Engineer: Which surface of the target, bacterial large ribosomal subunit protein uL24, does this nanobody cover?
Target: MPRFIRTKNVNEHAVKTKVKRGDEVVVLAGKEKGRRGKVVSVDSKTMKCIVEGLNEYKKHVKSQPGGQPGGIITIAMPIHLSNVMVIDKTTGKPTRVGRRWVNDRWLRYAKVSDQLIDSE
Starting nanobody: QVQLVETGGGLVQAGGSLRLSCATSGFKFSFYLNGWYRQAPGKERELVASINLGGSIDYADSVKGRFTISRDNAKNTISLEMNSLKPDDTAVYYCNIISISDPGATNWGQGTQVTVSS

A model of the two together, with the target as the first chain:
Amino acid sequence: MPRFIRTKNVNEHAVKTKVKRGDEVVVLAGKEKGRRGKVVSVDSKTMKCIVEGLNEYKKHVKSQPGGQPGGIITIAMPIHLSNVMVIDKTTGKPTRVGRRWVNDRWLRYAKVSDQLIDSE
Amino acid sequence: QVQLVETGGGLVQAGGSLRLSCATSGFKFSFYLNGWYRQAPGKERELVASINLGGSIDYADSVKGRFTISRDNAKNTISLEMNSLKPDDTAVYYCNIISISDPGATNWGQGTQVTVSS
């Protein structure tokens, strides 16, 4: 079924996300539901993040002839941003994130407390 | 094509320490599962340490407690701090990404020689 795909005038920069590296988040769904951790990376193109210590499993990788040697490794699986919520440091509660214009840039704030998340 | 440059090897007496570093251009280590490997003369290359996207680390039993892998995202490097070195640690050391989906299609750098004298 063909469709007209209208690409908007997309900036060359990645779309800014409400979740950023360094945030503490809580997982909202799945195996890790209710667990908290620090965001160590965000991929704004796939809208997924890696959370420290969460969504991991150990894998015993076998050696391949002519390839990489095997061993025991820990695999971190990405978590979609729709399945995490930022923890407001001020209240310790999960919060939705708003944006506020401060000093010629957009900064995030925690809606639950009305406090800035980003540093000025 | 991935290019990897290992540095920091050398000759050290048993009990000594070395710190290896690995740099690359063209990708960020923070997006991948990374590892340090070594290959001693007449032996197969072996994985000695790994660090994943979330910062979780695994070590081979032979180096646990003596080696520390780390990643510096600002410099886009991975490092291996080697303490309490033994003659059995003598090898060429390599860094690489660890590919689960395509383990046979890897590029190796030249490595860095570590020689531990008794």

Analyst: Mostly strands, where hydrophobic I73 and I75 lie near polar T74 and charged E56 and K58. Numbering is sequential along each chain. All structures and outcomes here are computed, with no experimental confirmation.

Engineer: Would N52S/T106S be a predicted gain or loss for binding?

Analyst: A large loss, with no reliable placement on the target. In CDR2, N52 hydrogen-bonds to target E56 and the T74 backbone, while T106 in CDR3 only grazes target Q68. Serine may be too short for those bonds, though neither substitution is isolated.

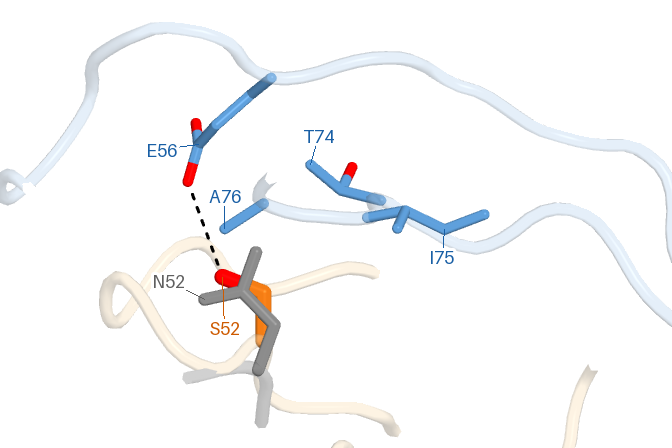
N52S near target E56 and T74, with the old side chain gray, the new one orange and target residues blue. Throughout, dashed lines are the polar contacts of just the one model drawn; the text follows the consensus of the predictions, so the two can differ.

Engineer: Which way does predicted affinity move with G54Q/P103Q?

Analyst: Sharply downward, and the pose becomes uncertain. G54 in CDR2 skims target V40, I50, E52 and A76, where glutamine may not fit. Replacing CDR3's P103, which rests on target Q64, could also matter.

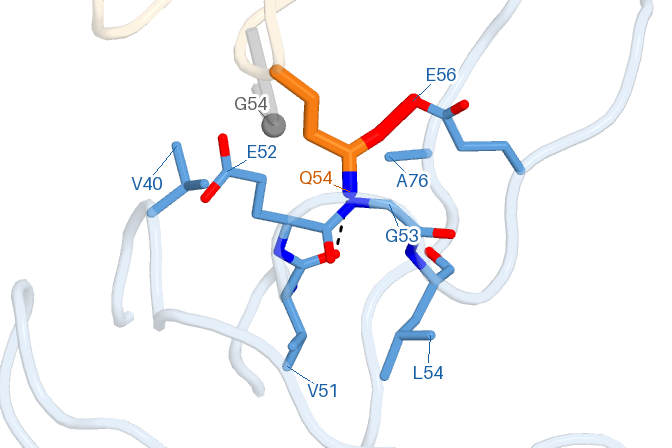
G54Q near target V40, E52, E56 and A76.

Engineer: Does S50R make the binder stickier in the model?

Analyst: No, far less sticky, with no dependable pose. S50 in CDR2 lightly touches target I72 and I73, probably a poor setting for a long, charged side chain.

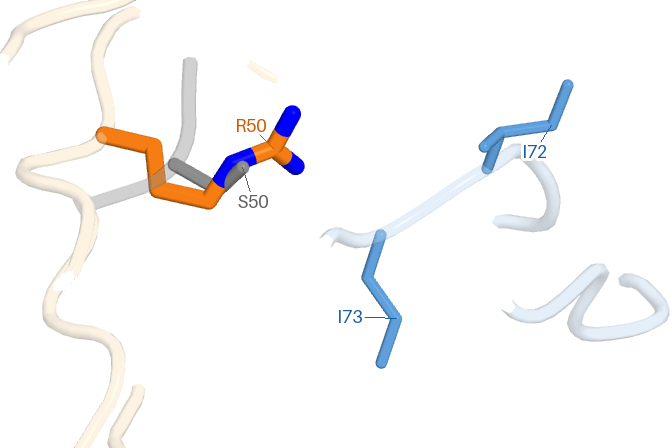
S50R beside target I72 and I73.

Engineer: Does L33F leave predicted binding unchanged?

Analyst: No, it falls steeply, and the docking is unreliable. L33 in CDR1 sits against target I73. Phenylalanine is hydrophobic too, so its bulk or shape is the likely trouble.

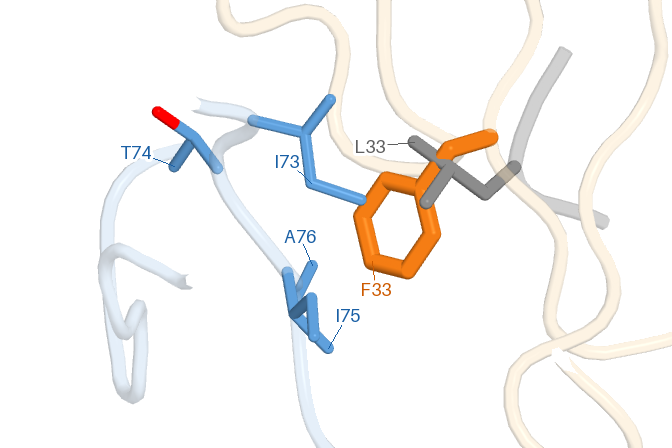
L33F near target I73 and I75.

Engineer: Is D58L/P103N an expected gain or loss?

Analyst: A large loss, without a settled pose. D58 in CDR2 makes a salt bridge with target K58 and hydrogen bonds with T74, which leucine's side chain cannot supply. P103 also changes, so the cause may be shared.

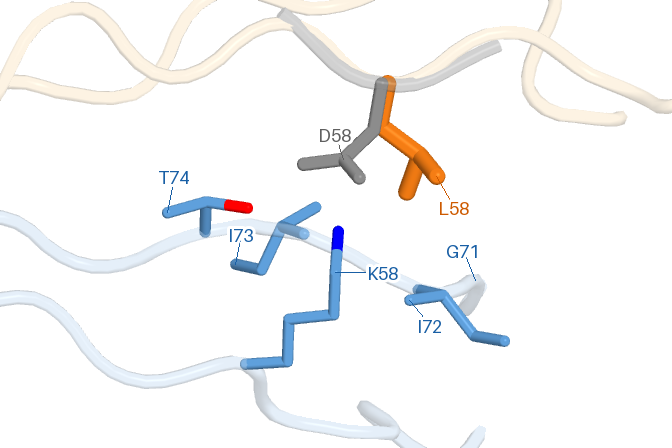
D58L laid onto the earlier design's pose, near target K58 and T74.

Engineer: Where does computed affinity go with N52I/L53V?

Analyst: Far down, with no trustworthy placement. Isoleucine cannot make N52's side-chain hydrogen bonds, a plausible cause. Neighboring L53 only brushes target V40 and I50, but its part is not separated.

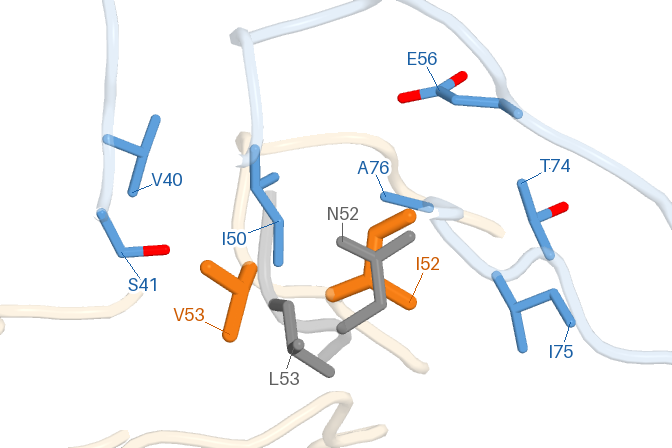
N52I/L53V near target V40, I50, E56 and T74.

Engineer: Is the binder predicted to be stickier with G54A/I100V?

Analyst: Yes, stickier, and this candidate becomes the parent. A54 keeps glycine's light contacts and adds target E56. In CDR3, I100 lies against target K59, I73 and I75, whereas V100 retains only K59. The contacts don't readily explain the gain.

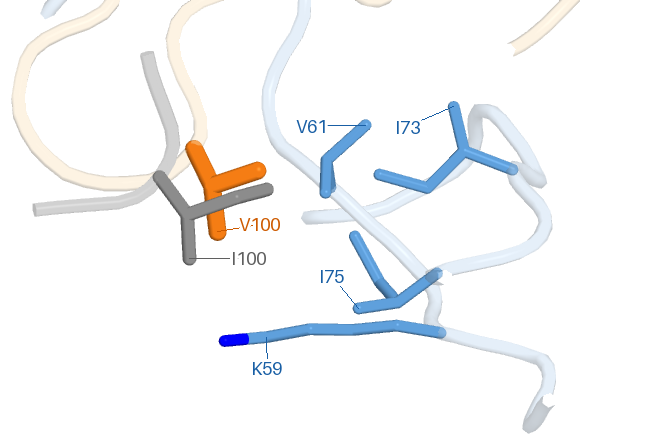
I100V near target K59, V61, I73 and I75.

Engineer: Does modelled binding stay the same with I57T/S101Y?

Analyst: No, it goes down, so the parent stays. Neither position 57 in CDR2 nor 101 in CDR3 holds a steady target contact before or after, leaving the loss unexplained.

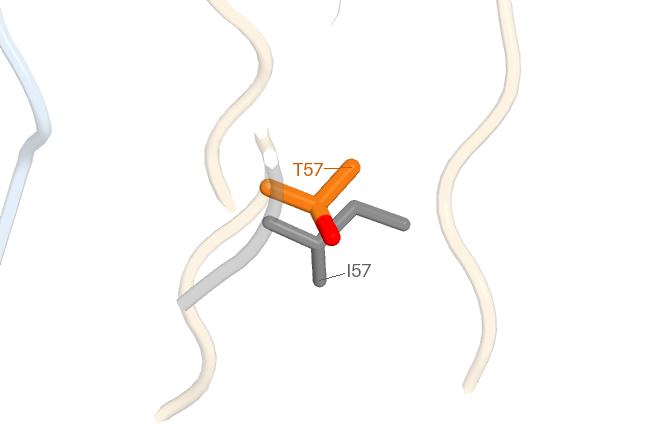
I57T, with no target residue close enough to draw.

Engineer: Would S30D/S56R be a predicted gain or loss?

Analyst: A large loss, and the pose is in doubt. S30 in CDR1 has no lasting contact. S56 in CDR2 hydrogen-bonds to target E56 and leans on T74, an arrangement arginine may be too long to keep.

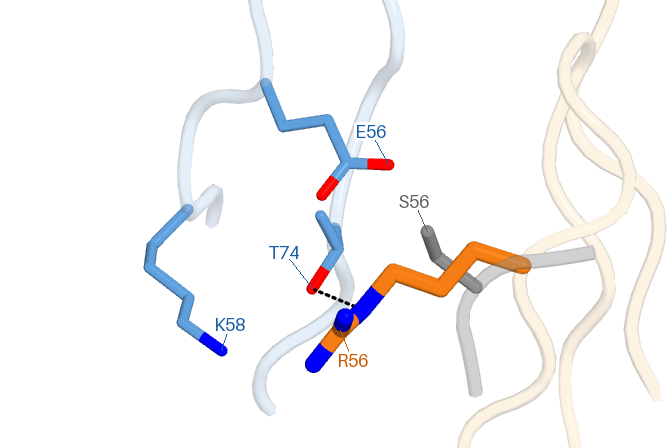
S56R near target E56, K58 and T74.

Engineer: Which direction does expected affinity take with L33W/G104V?

Analyst: Steeply downward, with no convincing pose. Tryptophan puts an even larger ring than phenylalanine where leucine meets target I73, again suggesting crowding. Losing flexible G104, which grazes target P65 from CDR3, may contribute.

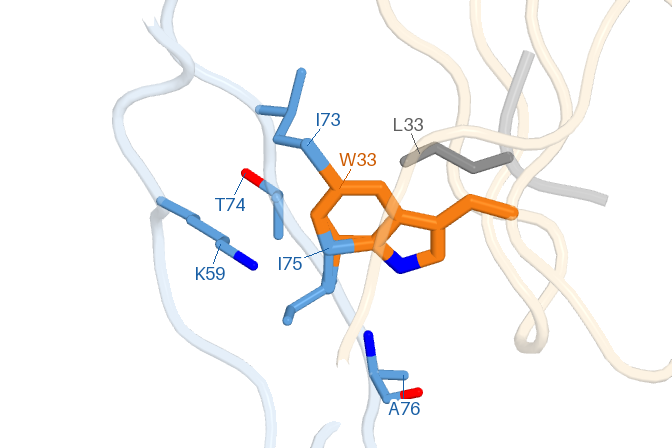
L33W near target K59, I73 and I75.

Engineer: Does A54N/I98V make it stickier in the prediction?

Analyst: No, much less sticky, and its placement is uncertain. Asparagine puts a polar amide by target V40, I50 and A76, which alanine just touches. Valine shortens CDR3's I98, which contacts target I73. Either could be responsible.

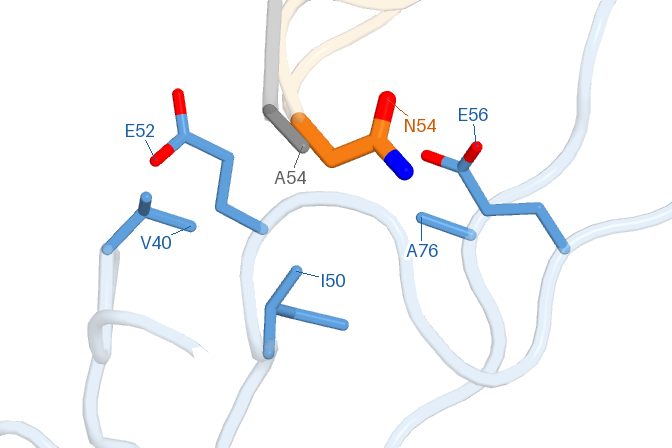
A54N laid onto the earlier design's pose, near target V40, I50 and A76.

Engineer: Does S101Y alone leave computed binding unchanged?

Analyst: No, it goes up, making this the parent. Serine has no steady contact, but tyrosine lies against target M77 and P78, a nonpolar surface suited to a ring. Binder S30 gains a hydrogen bond to target D43, and V100 reaches I75 and M77, while I98 leaves I73. The earlier paired loss therefore points to I57T, at least alongside Y101.

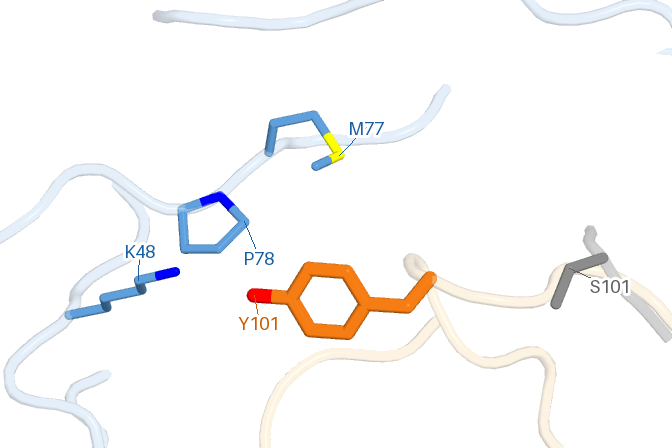
S101Y near target K48, M77 and P78, with the old binder laid onto the new pose.

Engineer: On this parent, is S30D/S56R a modelled gain or loss?

Analyst: A large loss. D30 gives up the bond to target D43, perhaps through charge repulsion, and touches S41 instead. R56 trades serine's hydrogen bond for a salt bridge with target E56, but binder F31 in CDR1 loses target S41, K48 and C49.

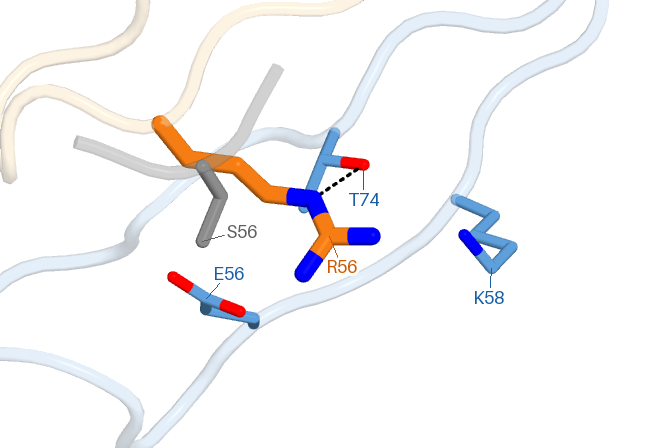
S56R beside target E56, K58 and T74.

Engineer: How does predicted affinity move with L53P/S56R?

Analyst: Far downward. P53 meets target I50 as leucine does. R56 again pairs with target E56, but sits near the like charge of K58. Despite new framework contacts, binder S30 loses target D43 and F31 loses K48.

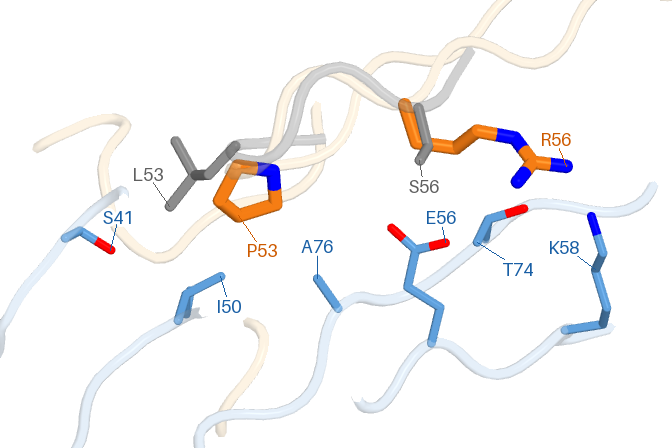
S56R/L53P near target I50, E56, K58 and T74.

Engineer: Is L53P by itself expected to be stickier?

Analyst: No, far less sticky, so the drop needs no arginine. Contact with target I50 persists, and binder Y101 gains hydrogen bonds to target D43 and T46, but the same S30 and F31 contacts vanish. Proline here may distort CDR2 and shift CDR1's seating.

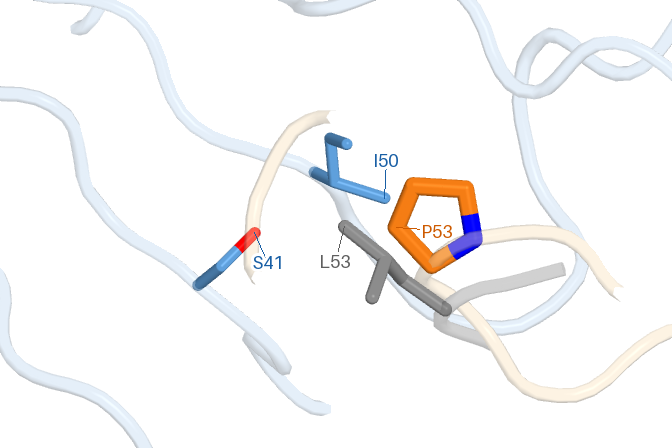
L53P near target S41 and I50.

Engineer: Does L53P/A54G leave predicted binding where it is?

Analyst: No, it goes down, though less than with L53P alone. P53 keeps target I50, G54 makes only faint contacts, as alanine does, and the same CDR1 contacts are lost. Glycine's flexibility may partly accommodate the neighboring proline.

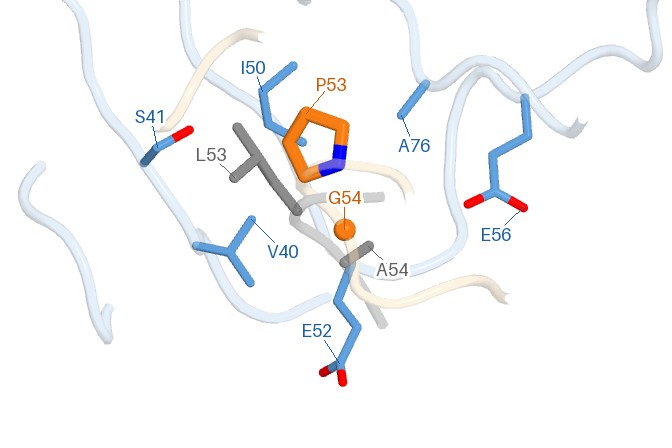
A54G/L53P near target V40, I50, E52 and A76.

Engineer: Would N52L/S56K be a computed gain or loss?

Analyst: A large loss, with no credible pose. Both original residues hydrogen-bond to target E56. Leucine's side chain cannot, and lysine may be too long or be repelled by target K58.

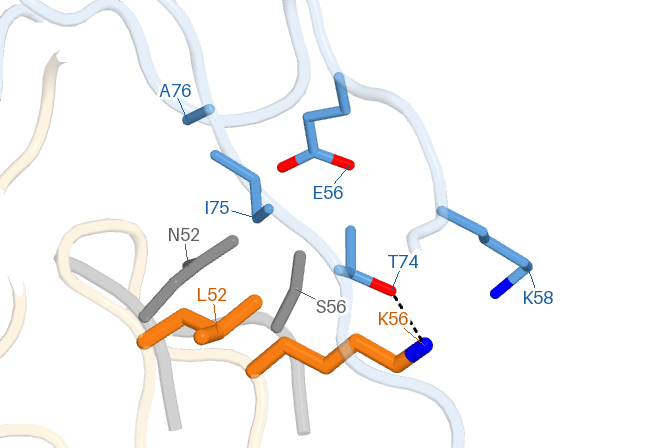
N52L/S56K near target E56, K58 and T74.

Engineer: Which way does modelled affinity go with L33V/A54P?

Analyst: Upward, and both substitutions are kept. V33 retains leucine's contacts with target I73 and I75. Where alanine only skims the target, P54 settles against V40, I50, E52 and A76. Its compact ring may fill that spot and steady the loop, but the credit cannot be assigned to either substitution alone.

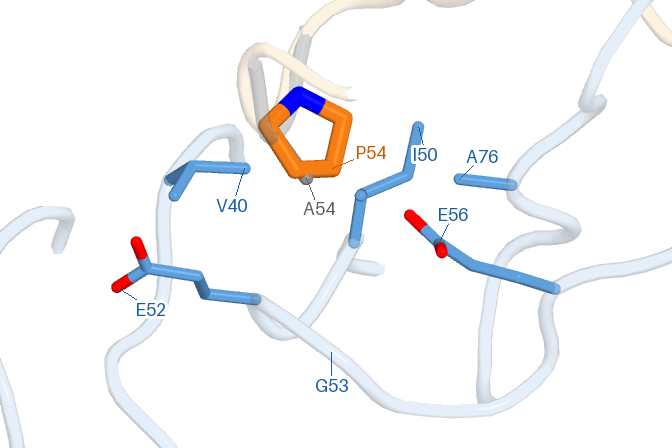
A54P near target V40, I50, E52 and A76.

Engineer: Which design is best overall?

Analyst: That candidate, L33V/G54P/I100V/S101Y relative to the start. Its predicted binding is far better than the starting nanobody's, and its modelled interface is confident.
Final nanobody: QVQLVETGGGLVQAGGSLRLSCATSGFKFSFYVNGWYRQAPGKERELVASINLPGSIDYADSVKGRFTISRDNAKNTISLEMNSLKPDDTAVYYCNIISVYDPGATNWGQGTQVTVSS

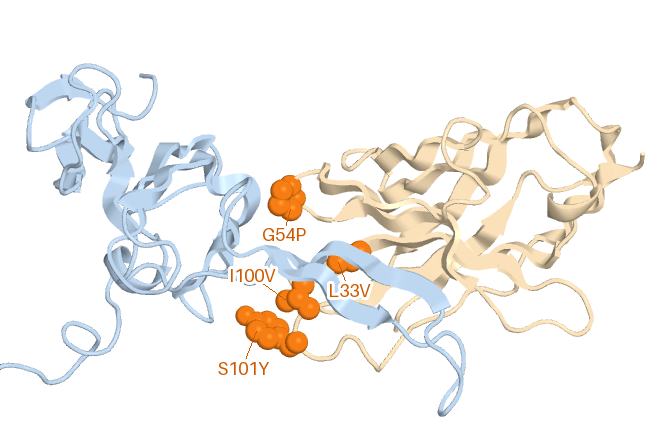
The final complex, with the target pale blue, the binder pale orange and side chains differing from the start as orange spheres.

Engineer: What does this target want from a binder?

Analyst: The predictions favor keeping a polar CDR2 core: N52 and S56 bonding to target E56, and D58 to target K58 and T74. Around it they favor compact hydrophobic residues, with V33 on target I73 and I75, P54 by V40, I50 and A76, and V100 on I75 and M77. An aromatic at binder position 101 suits target P78. In CDR1, S30 bonds to target D43 and F31 spreads over the neighboring strands.

The clearest things to avoid are arginine at binder position 50, phenylalanine at 33 and proline at 53. Paired substitutions also argue, less firmly, against tryptophan at 33, amides at 54, long cations at 56, aspartate at 30, threonine at 57, and replacing N52, D58 or P103.